Nanobody mutations at the interface with a SEC-C domain-containing protein

The starting design was a nanobody (VHH) that sat against a largely helical surface of its target, a SEC-C domain-containing protein from Bacillota. All structures and binding effects described here were computed, not measured.

Target sequence: MSLHRRWSEWIGGQTDDTFDAFWEEYSSAEERIYRDILQRYPAVPQGILGELAESYGIEPVLYMGFLDGINSSLKEPLPLEKFDEQSEFTLDIDYDVLLFNMHVAAADYLYGLEEWDRVFSADEQEAIYSRYRRSKTVIREPKIGRNDPCPCGSGKKYKKCCGKDA

Starting nanobody sequence: QLQLVESGGGLVQAGGSMRLSCAASGSIRIYIMGWHRQAPGKQRELVAAIVGSKTTYDDSVKGRFTISRDNTKNTVYLQMNSLKVEDTAVYYCARRDFSSFVPDYWGQGTQVTVSS

This is the structural model for those sequences.
């Protein structure tokens, strides 16, 4: 079973009694990783997945959770479904998109990190937040709603055609 | 295919209270659920979000609004107290996967109108 599938199955196995502990573990790990990345700006994060996970003191599956979350903020998305602990990669982060997406997600534990000051001035951070406030929650390129007609012309809803498993 | 259906909106006097409900056609247990609102002529904005038992609120509603969820009913609630005219908006329920910063499902919205 792939590392990405293991991440998905770990989330799906949570119960009402276990979820808050899981969320605390995940959000804590995410915060540590983002803090380190921001602190090292403009260094480009790179390395072998298993070694990076070890350096933060977390399991590879939890590091995959971080990768899954940041992937939409990379200049070029990584093929995470093909990754294992030996995979080597570079995180080519679009920091403007990343901070914007953190606001969209209401991830105050992330967009509130003091280490953002290493990347953006206070004015730049405020401009990104103001842009989020003025924008629709829709991404700049056309966002196809899951129930919209599929753009391929099949006549099916997007979620039942090109958006299947999205 | 997940469906989100909001209900409970309507007309209310300033200072009043209202409770919105969002019924999901599938499980919401492992998702981040949120309420957004769009006032006339304005952009849609996040009002409140909930993941597990943890909640986040826009500053404009802190202390007045409470988001909650009942995973056994696949339902999310927004209790709105001390309503102000500026709370007038269409309120939307949204679901977001942990692996995405962007909601993947939206409800059709419910109108809340606060009169002075």
């Amino acid at each position: 079973m792939s590392l990405h599938r293991r991440w998905s199955e770990w989330i799906g196995g949570q119960t009402d009694d276990t979820f808050d502990a899981f969320w605390e573990e995940y959000s804590s790990a995410e915060e540590r990783i983002y803090r380190d990345i921001l602190q090292r700006y403009p260094a480009v994060p790179q390395g072998i997945l298993g070694e990076l996970a070890e350096s933060y003191g977390i399991e590879p599956v939890l590091y995959m959770g971080f990768l899954d979350g940041i992937n939409s903020s990379l200049k070029e998305p990584l093929p995470l479904e093909k990754f294992d602990e030996q995979s080597e990669f570079t995180l080519d982060i679009d920091y403007d998109v990343l901070l914007f997406n953190m606001h969209v997600a209401a991830a105050d534990y992330l967009y509130g990190l003091e280490e953002w000051d290493r990347v953006f001035s206070a004015d730049e951070q405020e401009a990104i937040y103001s842009r989020y406030r003025r924008s629709k929650t829709v991404i700049r390129e056309p966002k196809i709603g899951r129930n919209d007609p599929c753009p391929c012309g099949s006549g099916k809803k997007y979620k039942k055609c090109c958006g299947k498993d999205a | 295919q997940l469906q989100l259906v909001e209900s409970g909106g309507g007309l209310v006097q300033a200072g009043g209270s209202m409770r919105l409900s969002c019924a999901a056609s599938g499980s919401i247990r492992i998702y981040i659920m949120g309420w957004h609102r769009q006032a006339p002529g304005k952009q849609r904005e996040l009002v409140a979000a909930i993941v597990g038992s943890k909640t986040t609120y826009d500053d404009s509603v802190k202390g007045r609004f409470t988001i909650s969820r009942d995973n056994t009913k696949n339902t999310v609630y927004l209790q709105m107290n001390s309503l102000k005219v500026e709370d007038t908006a269409v309120y939307y329920c949204a679901r977001r996967d942990f692996s995405s910063f962007v909601p993947d499902y939206w409800g059709q919205g419910t109108q809340v109108t606060v009169s002075s």

Residues were numbered sequentially along each chain, not by an antibody scheme. Binder I30 and I32 (CDR1), V51 (CDR2) and F98 (CDR3) covered a hydrophobic patch formed by target I11, F19, F22 and W23, while binder F101 (CDR3) lay on a second patch around target M102 and A105. Among the polar contacts, binder R29, S53, K54 and S99 met the acidic target residues D16, D20, E24 and D68, respectively. Each mutant was made from, and compared with, the best design up to that point, called the parent sequence.

(1) In the mutant with G to S at position 52, predicted recognition of the target was far poorer than in the parent sequence. This CDR2 glycine had only grazed target F19 and D20, and the mutant could not be placed reliably. The site may lack room for a side chain, or the loop may need a backbone shape that glycine adopts easily.

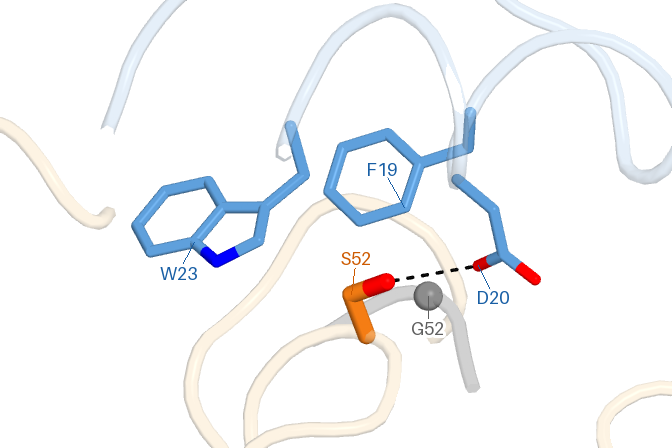
G to S at position 52 beside target F19, D20 and W23, with the old side chain in gray, the new one in orange and target residues in blue. These views use one predicted model apiece and draw its polar contacts as dashes; some don't hold up in repeat predictions, and the text doesn't count them.

(2) With I to L at position 30 and S to R at position 53, the nanobody was predicted to associate less readily than the parent sequence. Binder I30 had rested on target I11 and F19, and binder S53 had hydrogen-bonded to target D20 through both backbone and side chain. No dependable model of the complex emerged, and the effects of the two mutations could not be separated.

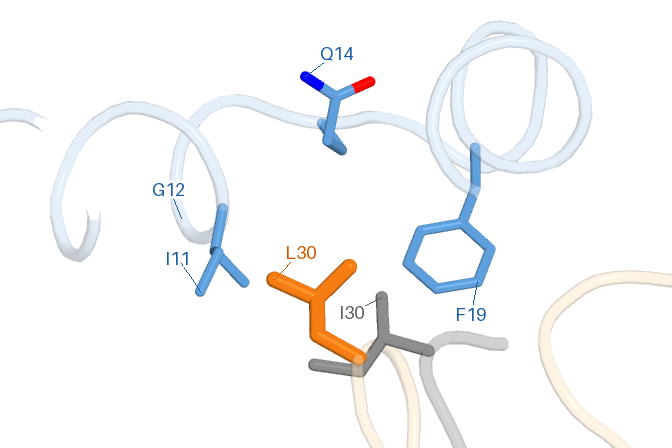
I to L at position 30, with target I11, G12, Q14 and F19.

(3) In the presence of R to N at position 29 and F to W at position 101, modelled binding appeared greatly diminished. The new contacts were uncertain. Neutral asparagine cannot reproduce the salt bridge from binder R29 to target D16, and tryptophan may have been too bulky where phenylalanine had met target L98, N101, M102 and A105.

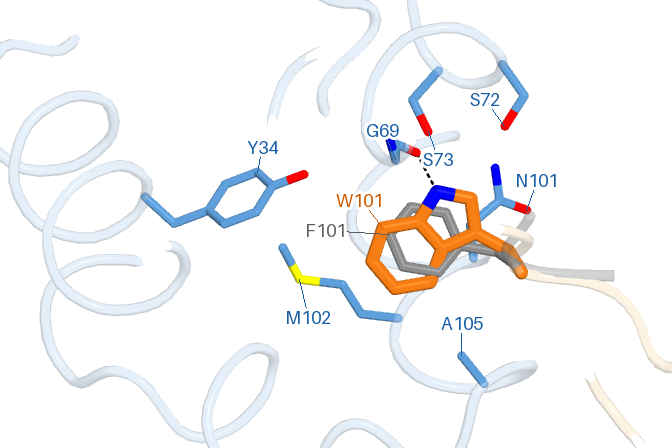
F to W at position 101, with target Y34, G69, N101, M102 and A105.

(4) In the mutant with F to W at position 98, computed recognition was much poorer than in the parent sequence. The phenylalanine had nestled among target I11, F19, F22 and W23, whereas the mutant found no convincing position. Since tryptophan is also hydrophobic, its larger size was a plausible cause.

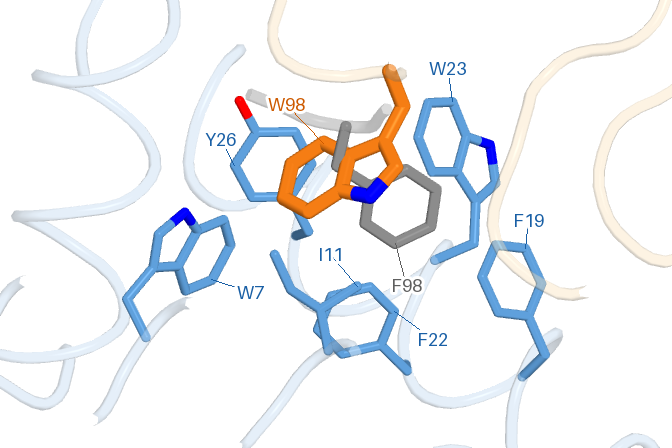
F to W at position 98, among target W7, I11, F19, F22, W23 and Y26.

(5) The mutant combining G to D at position 52 with S to F at position 99 was expected to associate far less readily than the parent sequence. Its binding geometry remained unresolved. Aspartate would bring a negative charge near target D20, while phenylalanine lacks the hydroxyl with which binder S99 had hydrogen-bonded to target D68. Either could have contributed.

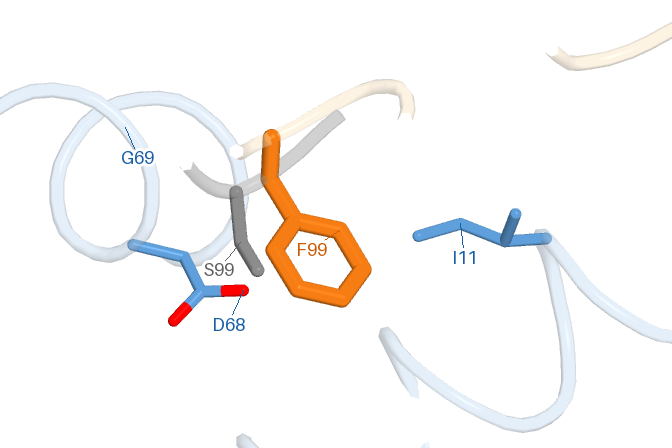
S to F at position 99, near target I11, D68 and G69.

(6) With S to F at position 99 and F to T at position 101, predicted binding appeared sharply diminished. The complex could not be modelled with confidence. The pair put a bulky ring at the polar contact with target D68 and removed one from the patch around target M102, so both CDR3 sites may have been mismatched.

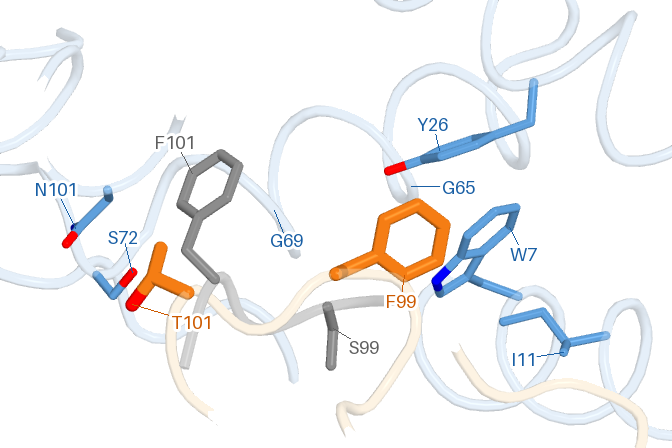
F to T at position 101 and S to F at position 99, laid onto the parent's pose near target W7, Y26, G69 and N101.

(7) For I to M at position 32 together with S to K at position 53, predicted recognition was poorer than for the parent sequence. Binder I32 had leaned on target W23, and no reliable contacts could be assigned to either replacement. Lysine might in principle pair with target D20, but like the earlier arginine it is much longer than the serine that had bonded there.

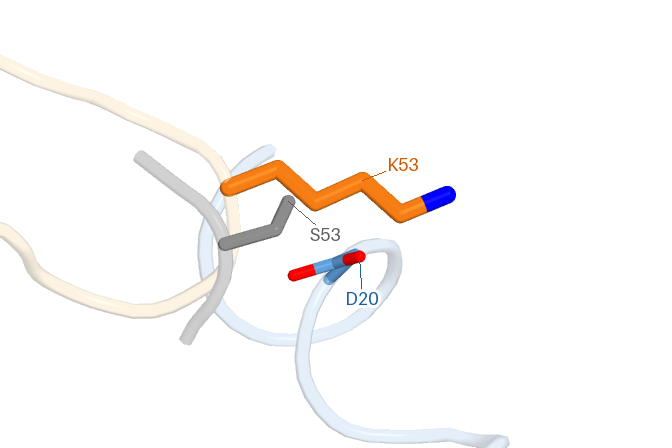
S to K at position 53, beside target D20.

(8) With S to K at position 99, the nanobody was predicted to associate much less readily than the parent sequence. Serine had both touched and hydrogen-bonded to target D68, but the mutant had no well-defined placement. A complementary charge was apparently not enough, perhaps because the site could accommodate only a short side chain.

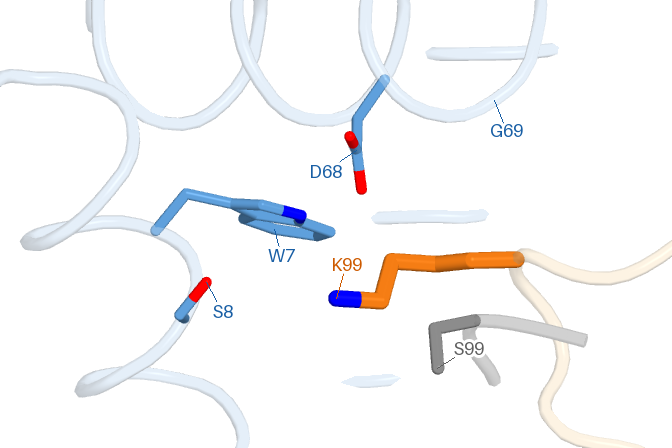
S to K at position 99, with target W7, S8, D68 and G69.

(9) In the presence of S to A at position 99 and F to L at position 101, computed binding appeared greatly diminished. Alanine removed the hydroxyl that had bonded to target D68, and leucine offered less surface to the patch around target M102. With no trustworthy structure, this only suggested that smallness at position 99 and hydrophobicity at position 101 did not together suffice.

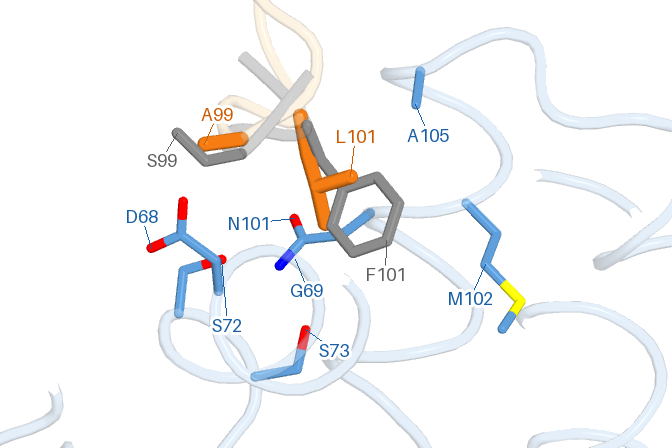
F to L at position 101 and S to A at position 99, with target D68, G69, N101, M102 and A105.

(10) In the mutant with F to I at position 98, predicted recognition was greatly improved over the parent sequence. Isoleucine kept the packing against target I11, F22 and W23 but no longer reached F19. Elsewhere, binder S99 gained contact with target W7 and binder F101 with target Y34, while binder K54 lost its packing against target W23. The smaller, branched side chain may have let CDR3 settle more closely. This mutant became the parent sequence.

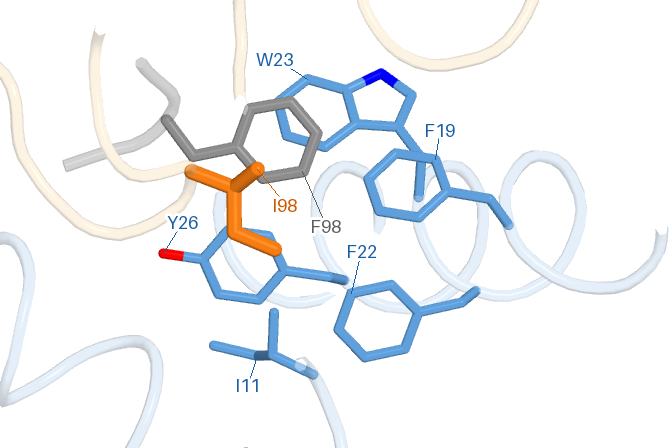
F to I at position 98, among target I11, F19, F22, W23 and Y26.

(11) With G to R at position 52, the nanobody was expected to associate far less readily than the new parent sequence. No credible arrangement replaced the light contact of glycine with target F19 and D20. Arginine fared as serine had, despite the acidic neighborhood, which pointed to space or loop shape as the constraint.

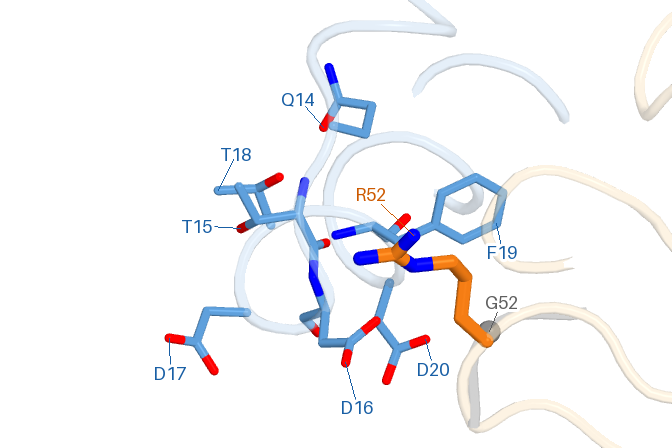
G to R at position 52, laid onto the parent's pose beside target Q14 through D20.

(12) In the presence of I to R at position 98, modelled binding appeared strongly diminished. Isoleucine had lain against target I11, F22 and W23, and the position of arginine could not be established. Burying a long, charged side chain among these nonpolar residues would probably be costly.

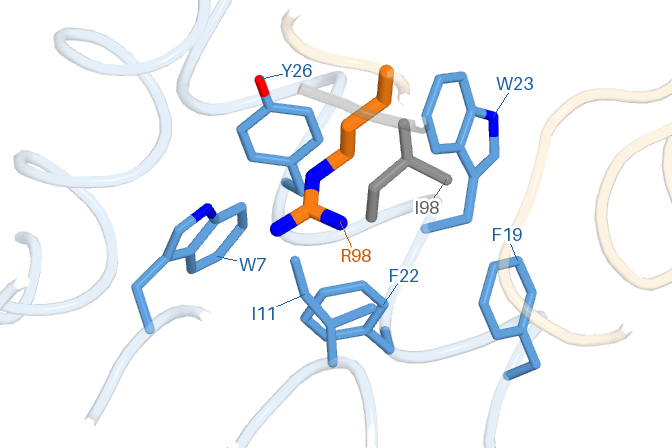
I to R at position 98, laid onto the parent's pose among target W7, I11, F19, F22, W23 and Y26.

(13) In the mutant with S to E at position 53, computed recognition was poorer than in the parent sequence. Glutamate kept the backbone hydrogen bond to target D20 and pressed against that residue, but the side-chain hydrogen bond was lost and like charges now lay close together. Loss of the serine hydroxyl, shared with the arginine and lysine mutants, was a likely cause, with repulsion possibly adding to it here.

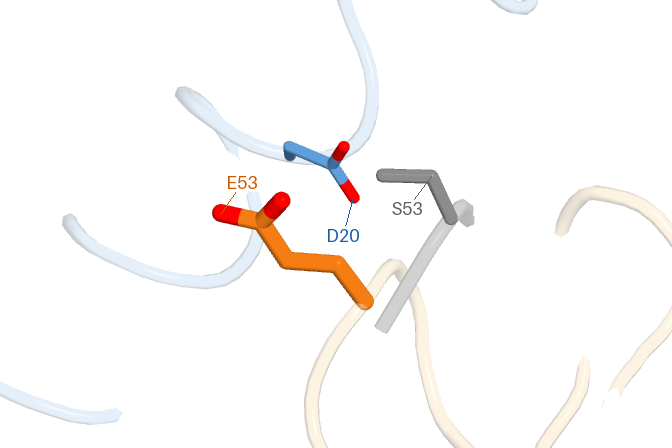
S to E at position 53, beside target D20.

(14) The mutant carrying G to V at position 52 and F to Q at position 101 was predicted to associate much less readily than the parent sequence. In that parent, binder F101 contacted target Y34, G69, L98, N101, M102, A105 and L110, and its backbone hydrogen-bonded to that of A105. The mutant's interface was too uncertain to describe. Polar glutamine may have suited this mostly nonpolar pocket poorly, and valine may have crowded CDR2.

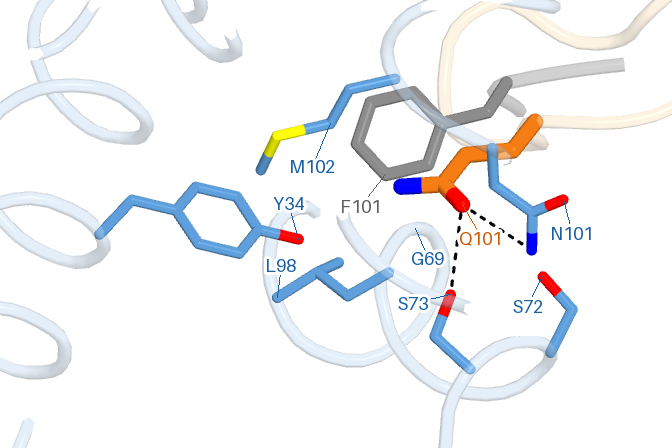
F to Q at position 101, with target Y34, G69, L98, N101 and M102.

(15) With R to E at position 96 and F to L at position 101, predicted binding appeared greatly diminished. In CDR3, glutamate still touched target A105 but lost the hydrogen bond that arginine had made to its backbone. Leucine retained only packing against target N101 and A105, and binder I32 lost contact with target W23. An underfilled pocket and lost hydrogen bonds were both plausible causes.

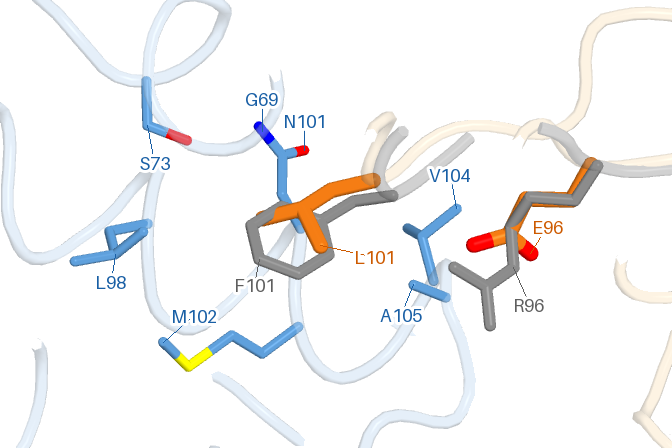
F to L at position 101 and R to E at position 96, with target L98, N101, M102, V104 and A105.

(16) In the mutant with I to N at position 30 and T to K at position 56, predicted recognition was improved over the parent sequence. Asparagine stayed against target F19 and exchanged packing on target I11 for hydrogen bonds to the backbones of target I11 and Q14. In CDR2, where threonine had made no stable contact, lysine formed a salt bridge with target D108 and a hydrogen bond to the backbone of target A106. Binder R29 traded a hydrogen bond to the target Q14 backbone for the D16 salt bridge also seen in the starting design. Either mutation could have supplied the gain, and both were kept.

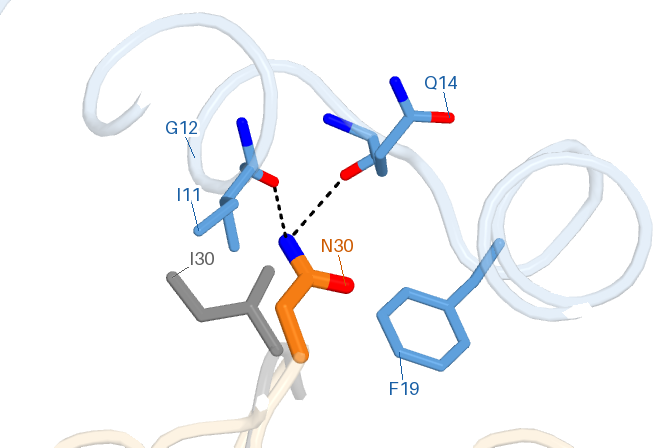
I to N at position 30, with target I11, G12, Q14 and F19.

Mutant 16 was the best design overall and was predicted to bind far better than the starting design. It carried I to N at position 30, T to K at position 56 and F to I at position 98.

Final nanobody sequence: QLQLVESGGGLVQAGGSMRLSCAASGSIRNYIMGWHRQAPGKQRELVAAIVGSKTKYDDSVKGRFTISRDNTKNTVYLQMNSLKVEDTAVYYCARRDISSFVPDYWGQGTQVTVSS

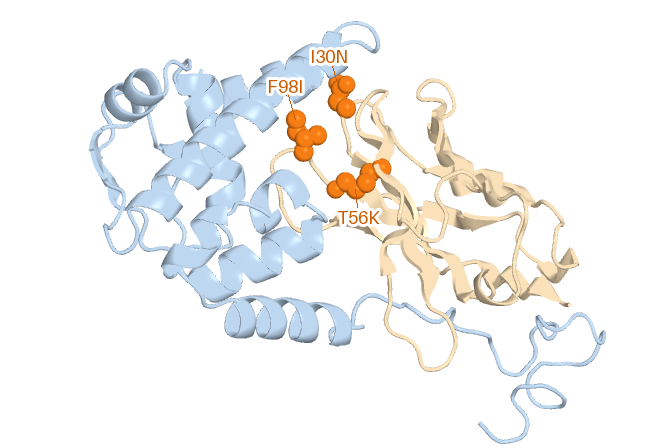
The whole final complex, with the target in pale blue, the binder in pale orange and side chains that differ from the start as orange spheres.

Taken together, the predictions favored a binder whose CDR3 fitted both hydrophobic patches of the target. At binder position 98, facing target I11, F22 and W23, compact isoleucine was preferred to phenylalanine, and tryptophan and arginine were strongly disfavored. Binder I32 and V51 added packing on the same patch. At position 101, phenylalanine appeared to suit the pocket lined by target Y34, M102 and A105, although its replacements were tested only alongside other mutations.

Around these patches, the predictions favored small binder residues at close contacts: glycine at position 52, and serines at positions 53 and 99 to hydrogen-bond with target D20 and D68. Binder R29 and R96 were retained as partners for target D16 and the A105 backbone. Asparagine at position 30 and lysine at position 56 were favored as a pair, reaching the target backbone and D108. The changes to avoid, by these predictions, were a side chain at position 52, bulk or charge at position 98, and long side chains in place of the two serines, even when their charge complemented the target's.